# Designing a nanobody against a bacterial DUF2442 domain-containing protein

The target sequence: MREQAAAETDLAIGLTPCPPPVVAVCAVRPGVLEVRFADGLSGEVEIQPSHLTGVFASLKDAAVFAQVRVEDGAVTWPNGVDLAPDAMYEALAREGRWVLA

The starting nanobody (VHH): EVQLVESGGGLVQPGRSLTLSCAASGFTVEENEVGWYRQAPGKQRELVAAIAGGLTATADSVKGRFTISRDNAKNSIYLQMNSLRPEDTALYYCAALLKSNGRWYWGQGTQVTVSS

The predicted pose of the binder on its target:
């Protein structure tokens, strides 16, 4: 079996432009964001509470969570937390939402 | 038994790069919070970068220069350190916070020294 899956993944990445930048984000409810990319793709991102521990625990605080913003085309919080834009775009494009479980 | 084993530290000149590695056993890096911390002599241990799921956190002092990554197949995490400065000199620890028991686990540390 040749490495068709790896080649197809590489080809898809190479033929598909890098994801557009994020242009808008807002906190819509605890642990949930609405995100829009420059090409118009949008959807919800849900961060399950099980990931909001340790370094990330402050995002359980609704006031902290609401400070989310776009910086350099990426979703970020002032405390230095970021979301992975490539994974987010792929999930939204495929499923209309991204659940970080 | 939970273990974290760091490697990749060393003596480097300012402006150069290093990659630190941390091999984990006894838990999966994919399902837990893992990260890099550092401690310089006479200073408190501080966060460098952490990853949990699709979230990352990076300390302001290293943002844009250091990048954490995770390889779930090798059960490992990495710290790519670019544009190193003398103030990055420290003992670098790999650490994990396990969901199963809420406890922190730490490696032995690997020394990074940045000196001209």
């Amino acid at each position: 079996m040749r490495e068709q899956a790896a080649a197809e993944t590489d080809l898809a990445i190479g033929l598909t432009p890098c994801p557009p930048p994020v242009v808008a984000v807002c906190a819509v409810r605890p642990g949930v964001l609405e995100v829009r990319f420059a090409d118009g793709l949008s959807g919800e991102v849900e961060i399950q509470p099980s990931h909001l521990t340790g370094v990330f625990a402050s995002l359980k605080d609704a006031a902290v969570f609401a400070q989310v913003r776009v910086e350099d085309g990426a979703v970020t919080w002032p405390n230095g937390v970021d979301l992975a834009p490539d994974a987010m775009y792929e999930a939204l494009a495929r499923e209309g939402r991204w659940v970080l479980a | 038994e939970v273990q974290l084993v760091e490697s990749g530290g060393g003596l480097v000149q300012p402006g150069r790069s290093l990659t630190l590695s941390c091999a984990a056993s006894g838990f999966t890096v994919e399902e837990n919070e893992v990260g890099w911390y550092r401690q310089a002599p006479g200073k408190q241990r501080e966060l460098v970068a952490a990853i949990a799921g699709g979230l990352t956190a990076t300390a302001d002092s290293v943002k844009g220069r250091f990048t954490i990554s995770r390889d779930n197949a090798k059960n490992s995490i990495y710290l790519q350190m670019n544009s190193l400065r003398p103030e990055d000199t420290a003992l670098y620890y790999c650490a994990a916070l396990l969901k199963s028991n809420g406890r922190w686990y730490w490696g032995q540390g690997t020394q990074v020294t940045v000196s001209s």

Residues are numbered sequentially along each chain, without an antibody numbering scheme. All structures and effects here come from prediction, and nothing has been measured in a lab.

The site has two neighboring parts. Along a target strand, the binder's CDR2 residues G54, T56 and T58 form backbone hydrogen bonds with target A84, D82 and G80, and framework K63 makes a salt bridge with D82. Beside it lies the target's S50 to F56 segment, where several CDR2 side chains gather around F56 and CDR1 residue E33 hydrogen-bonds to T53 and the backbone of V55.

## CDR2 and its neighbors around target H51 and F56

What does G53->A do in the binder's CDR2? It is predicted to improve binding. Glycine only grazes target H51, whereas alanine rests against it, so the added methyl group may fill a small gap. The change is carried forward.

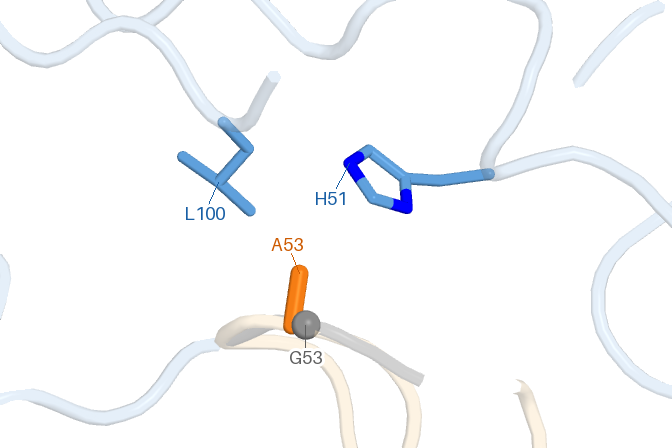
Binder G53->A beside target H51 and L100, with the old side chain in gray, the new one in orange and target residues in blue. In every panel, a dashed line is a polar contact in that particular model; the description keeps to bonds found in a majority of the models.

How does A57->S, farther along CDR2, compare with the best design so far? It performs about equally in silico and is not kept. Serine meets target F56 as alanine does, and its hydroxyl finds no hydrogen-bond partner on the target. Binder T58 loses its backbone bond to target G80, at no evident cost.

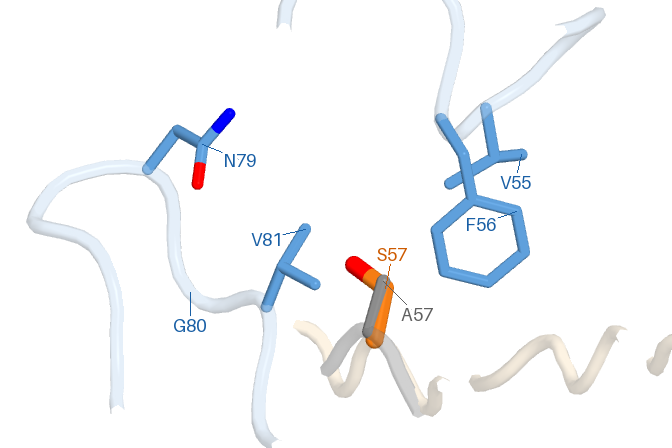
Binder A57->S with target V55, F56 and N79 to V81.

What follows from E33->R/A50->V, in CDR1 and CDR2? This variant is expected to be a far weaker binder and is dropped. Beforehand, E33 hydrogen-bonds to target T53 and V55, while A50 lies against target V55 and F56. The variant cannot be placed reliably, so its contacts are unknown. Charge reversal at 33 or crowding at 50 could be responsible.

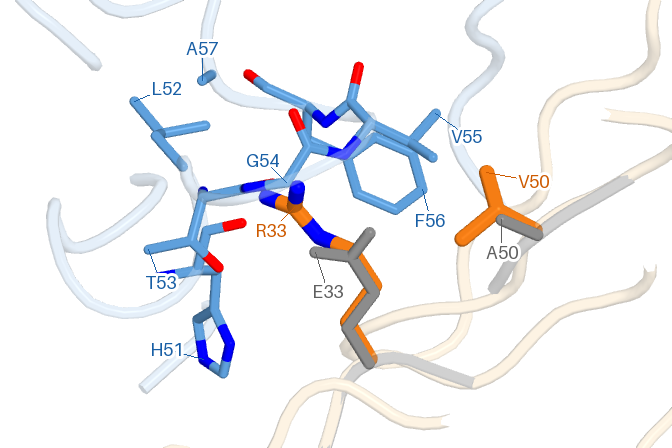
Binder E33->R/A50->V overlaid on the earlier pose, with target H51 to A57.

How does the CDR2 pair G54->K/T56->E fare? It underperforms badly in silico and is set aside. Both original residues bond through their backbones, to target A84 and D82, and the variant has no dependable modelled position. Long, charged side chains may disturb that pairing, or the loop may need glycine's flexibility; neither change is tested alone.

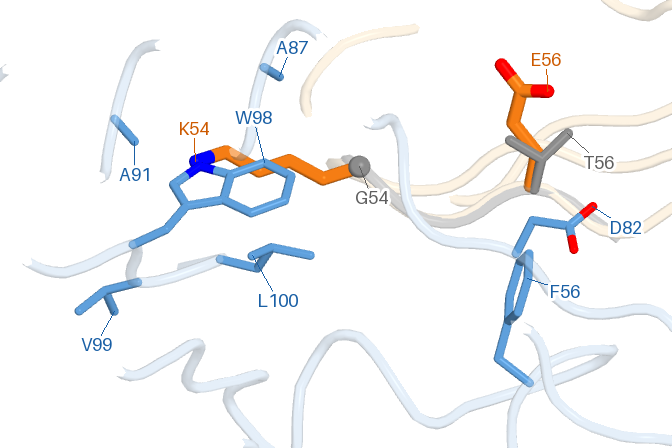
Binder G54->K/T56->E overlaid on the earlier pose, near target F56, D82, W98 and L100.

Does A52->V in CDR2 make a difference? Predicted binding is essentially unchanged, so alanine stays. Valine keeps the contact with target F56 and reaches target H51, which CDR3 residue K99 now also touches. There appears to be room for a larger side chain, although the extra contact brings no clear gain.

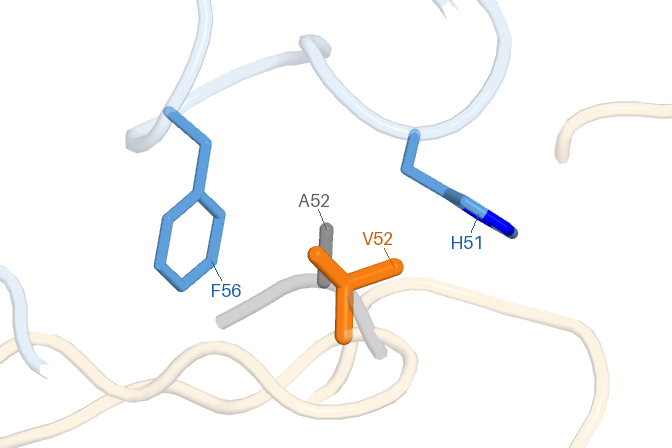
Binder A52->V with target H51 and F56.

What about L55->Y, in the middle of CDR2? The change is predicted to impair binding severely, and leucine is retained. Leucine nestles among the hydrophobic target residues I47, F56, V81 and L83. Tyrosine keeps F56 and L83, trades I47 and V81 for L52 and L100, and hydrogen-bonds to the target's H51 backbone. Binder A57 gains target V81, but A50 loses target V55 and A53 loses H51. The larger, more polar ring probably shifts the loop in a way that the new bond cannot repay.

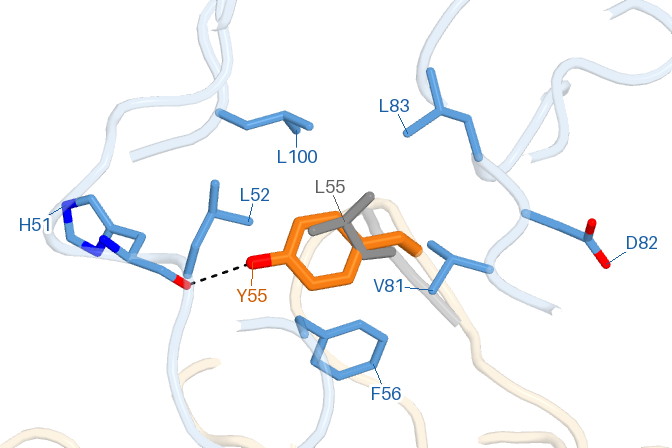
Binder L55->Y among target H51, L52, F56, L83 and L100.

What happens with A52->F/A57->R, both in CDR2? The variant outperforms the best design so far in silico and takes its place. Each alanine touches only target F56. F52 adds target H51, while R57 stretches along target V55, F56, G80 and V81 and hydrogen-bonds to the backbones of V55 and N79. Arginine suits such a surface, with a nonpolar stem and a tip that can donate bonds to carbonyls. Target V55 also gains binder Y37 and loses A50. This variant alone cannot apportion the credit.

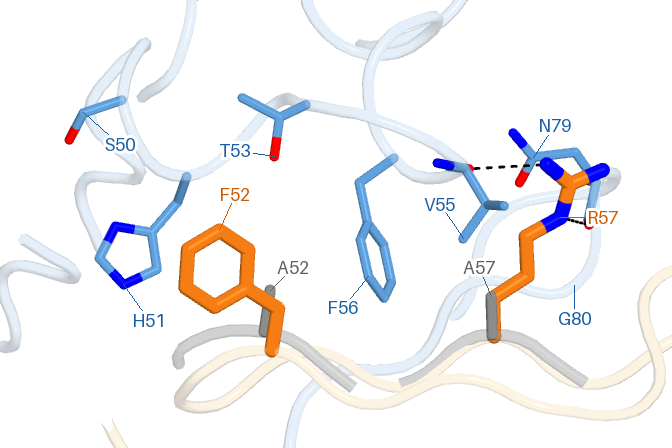
Binder A52->F/A57->R with target H51, V55, F56, N79 and G80.

What does R57->A do with F52 left in place? It is predicted to impair binding, so arginine stays. Alanine touches target F56 and V81 but cannot form the hydrogen bonds to V55 and N79, and binder Y37 loses target V55. This comparison isolates a contribution from R57, plausibly through its reach to the target backbone.

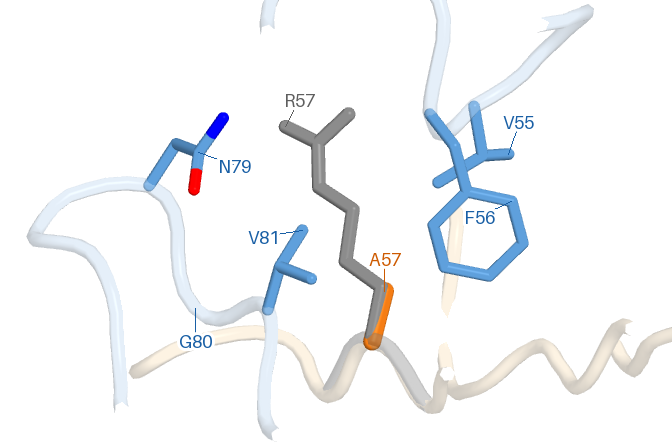
Binder R57->A with target V55, F56 and N79 to V81.

## CDR1, CDR2 and the target's T53 to V55 loop

Does E31->D in CDR1 matter? The variant is expected to bind about as well and is not adopted. Neither acid makes lasting contact with the target, which may explain the indifference. Binder E33 gains a hydrogen bond to the backbone of target G54, without clear benefit.

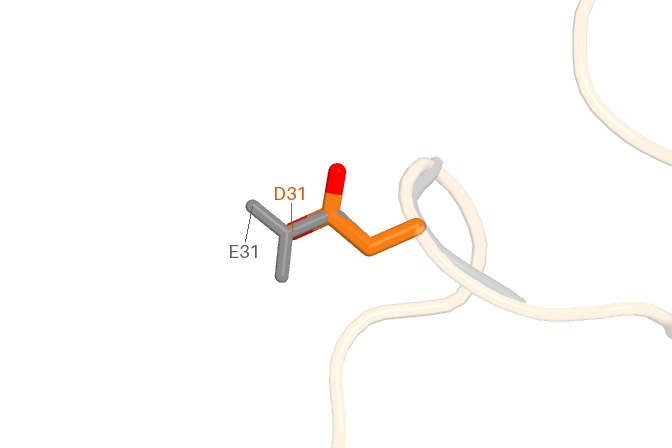
Binder E31->D, with no target residue close enough to draw.

How does I51->W/R57->E in CDR2 compare? It is expected to be a much weaker binder and is discarded. I51 only brushes target F56, whereas R57 bonds to the target backbone; no trustworthy arrangement emerges for their replacements. Glutamate cannot donate arginine's hydrogen bonds, and tryptophan might distort CDR2, but the two effects cannot be separated.

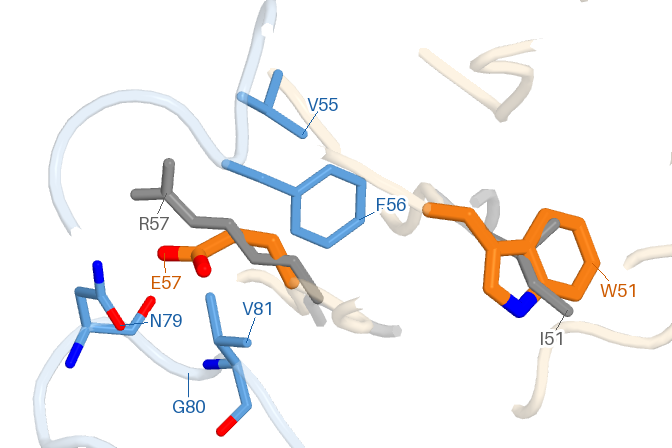
Binder I51->W/R57->E overlaid on the earlier pose, with target V55, F56 and N79 to V81.

What is the effect of E33->Y in CDR1? A large loss of binding is predicted, and glutamate stays. E33 lies against target G54 and F56 while hydrogen-bonding to T53 and the V55 backbone. With tyrosine, the binder's placement is uncertain. A bulky ring presumably cannot reproduce the way a carboxylate accepts bonds from this loop.

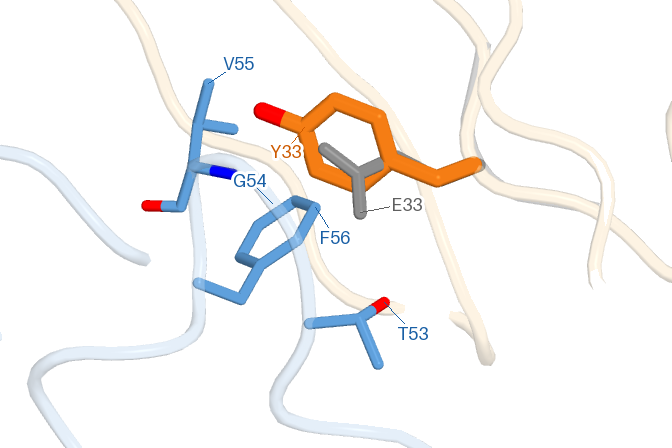
Binder E33->Y overlaid on the earlier pose, with target T53 to F56.

And E33->L, at the same position? It too underperforms by a wide margin in silico and is dropped. Leucine is close to glutamate in size, yet gives no reliable complex. Its side chain cannot hydrogen-bond to target T53 or V55, suggesting that polar chemistry matters here beyond bulk.

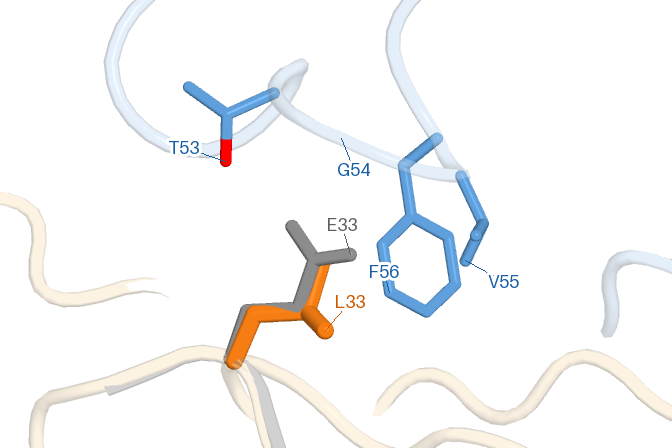
Binder E33->L overlaid on the earlier pose, with target T53 to F56.

What does F52->E do in CDR2? Predicted binding holds roughly level, and F52 remains. Glutamate touches target H51 and F56, as phenylalanine does, and adds a hydrogen bond to H51. Binder E33 and K99 gain bonds to the backbones of target G54 and S50, while Y37 loses target V55 and L55 loses target L100. These shifts may offset one another, and an aromatic ring seems optional here.

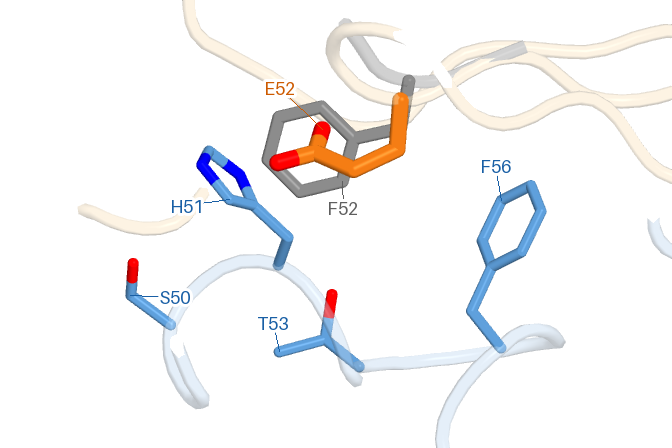
Binder F52->E with target S50, H51, T53 and F56.

How does A50->I, at the start of CDR2, fare? It underperforms in silico and is not kept. Alanine touches target F56, and isoleucine adds target V55. Binder W104 also reaches V55 and E33 bonds to target G54, but framework Y37 and L47 both lose V55, and A53 loses target H51. The larger side chain seems to displace its neighbors from the target.

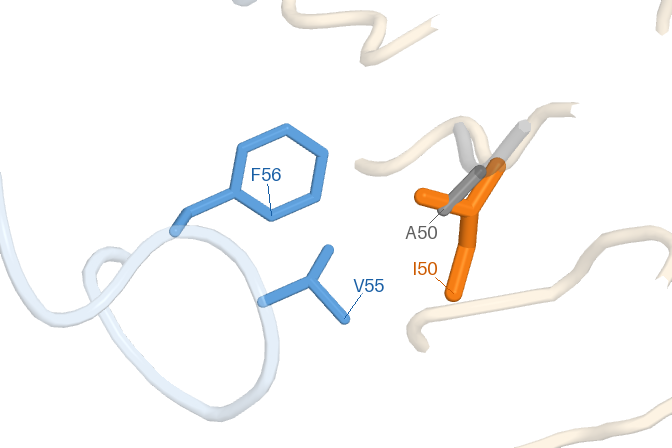
Binder A50->I with target V55 and F56.

## Binder positions on either side of target F56

What comes of L55->H/R57->G in CDR2? The pair is predicted to impair binding greatly and is rejected. L55 normally sits among target I47, F56, L83 and L100, while R57 bonds to target V55 and N79. The variant's contacts cannot be assigned with confidence. Histidine brings polarity to a hydrophobic patch and glycine removes arginine's side chain, so either could contribute.

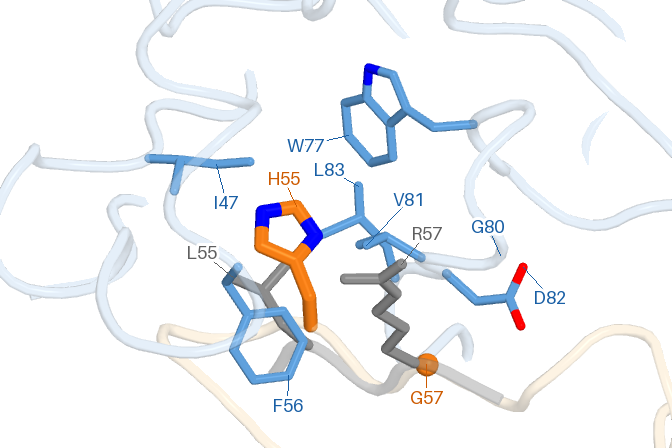
Binder L55->H/R57->G overlaid on the earlier pose, near target I47, F56, V81 and L83.

What about E33->D/A53->G, across CDR1 and CDR2? This variant is expected to be a far weaker binder and is not carried forward. It has no settled position on the target. Aspartate keeps the charge but may be too short to bridge target T53 and V55, while glycine removes the methyl group lying against target H51. The pair alone does not show which matters.

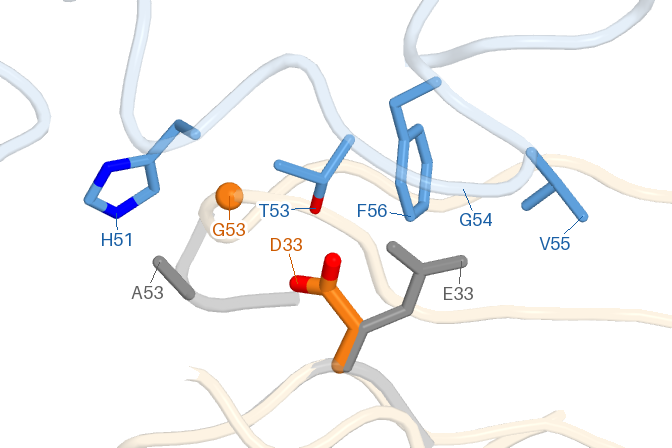
Binder E33->D/A53->G overlaid on the earlier pose, with target H51 and T53 to F56.

How does F52->L/L55->V in CDR2 compare? It roughly matches the best design so far in silico, and that design stands. L52 keeps target H51 and F56 and adds a hydrogen bond from its backbone to H51. The binder's new V55 retains target F56 and L83 but loses I47 and L100. Binder E33 and K99 gain bonds to the backbones of target G54 and A101, while A53 loses H51. A smaller aliphatic residue at 55 thus appears tolerable, at least in this pairing.

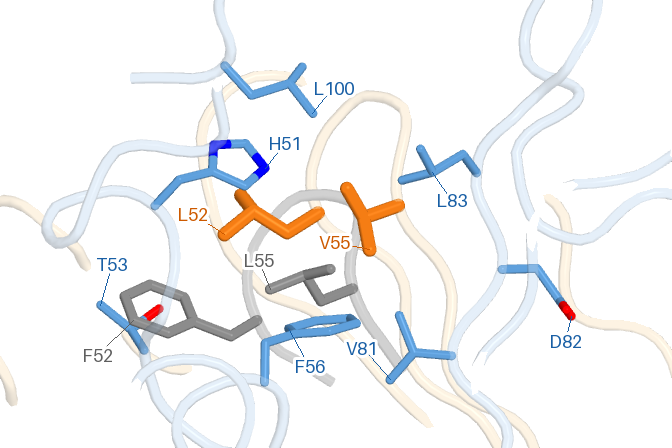
Binder F52->L/L55->V with target H51, F56, L83 and L100.

What does E33->W do in CDR1? It underperforms heavily in silico, so glutamate is retained. No dependable complex is obtained. Tryptophan is bulky and cannot accept hydrogen bonds from target T53 and V55 as a carboxylate can, which fits the results for tyrosine and leucine.

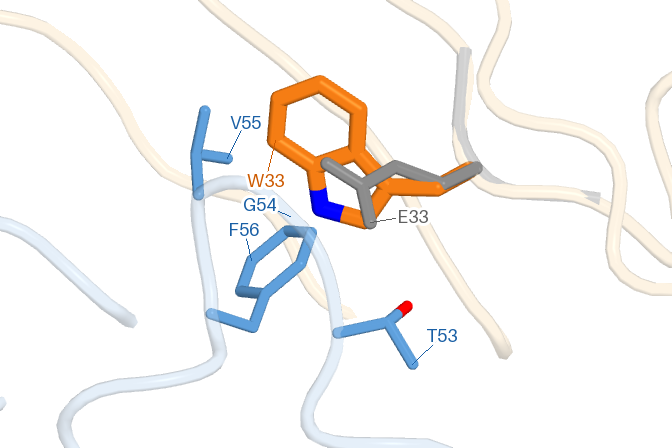
Binder E33->W overlaid on the earlier pose, with target T53 to F56.

What happens with A53->G alone in CDR2? It is predicted to improve binding and is kept. Glycine gives up most of alanine's contact with target H51, but the backbone of binder F52 now hydrogen-bonds to H51, and L55 reaches that residue too. Alanine is favored in the starting loop, whereas with F52 and R57 present, glycine's flexibility may let the loop settle better. The result also points to E33->D as the likely cause of the loss with E33->D/A53->G.

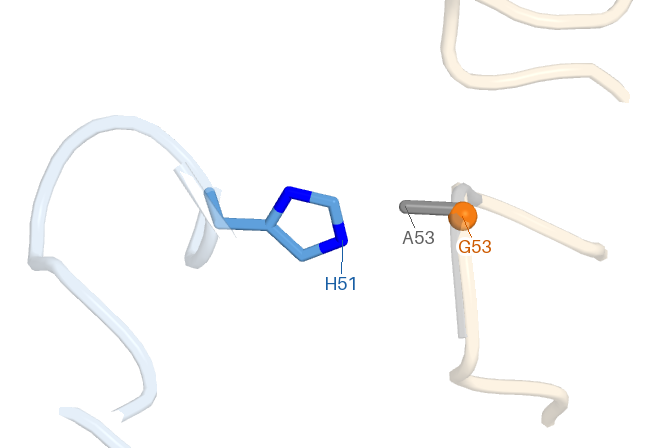
Binder A53->G beside target H51.

## The interface as a whole

That variant is the best overall and is expected to be a much stronger binder than the start, with a confidently predicted interface. Because position 53 returns to glycine, its only net changes are A52->F/A57->R.

Its sequence: EVQLVESGGGLVQPGRSLTLSCAASGFTVEENEVGWYRQAPGKQRELVAAIFGGLTRTADSVKGRFTISRDNAKNSIYLQMNSLRPEDTALYYCAALLKSNGRWYWGQGTQVTVSS

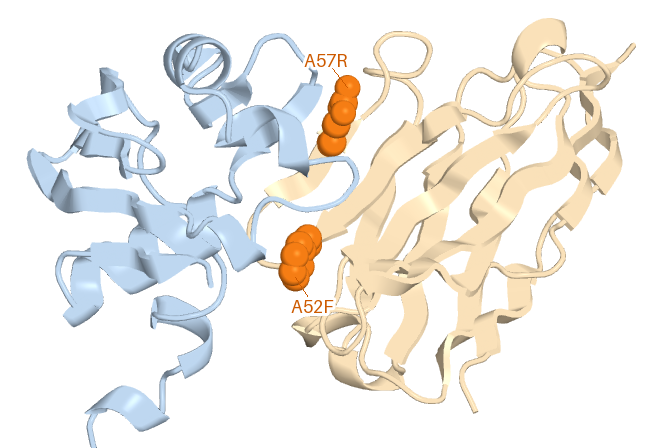
The whole final complex, with the target in pale blue, the binder in pale orange and the side chains from A52->F/A57->R as orange spheres.

The predictions favor a binder whose G54, T56 and T58 pair with the target backbone at A84, D82 and G80, supported by three side chains. Binder position 33 wants glutamate to hydrogen-bond with the target's T53 to V55 loop. Position 55 wants an aliphatic residue such as leucine for the hydrophobic patch around target F56 and L83. Position 57 does best with arginine, which reaches the backbones of target V55 and N79.

Binder position 52 accepts varied side chains against target H51 and F56, position 50 favors alanine over isoleucine, and the choice between glycine and alanine at 53 depends on the surrounding loop. The predictions argue against replacing E33, putting tyrosine at 55, giving up R57, or placing lysine and glutamate together at 54 and 56.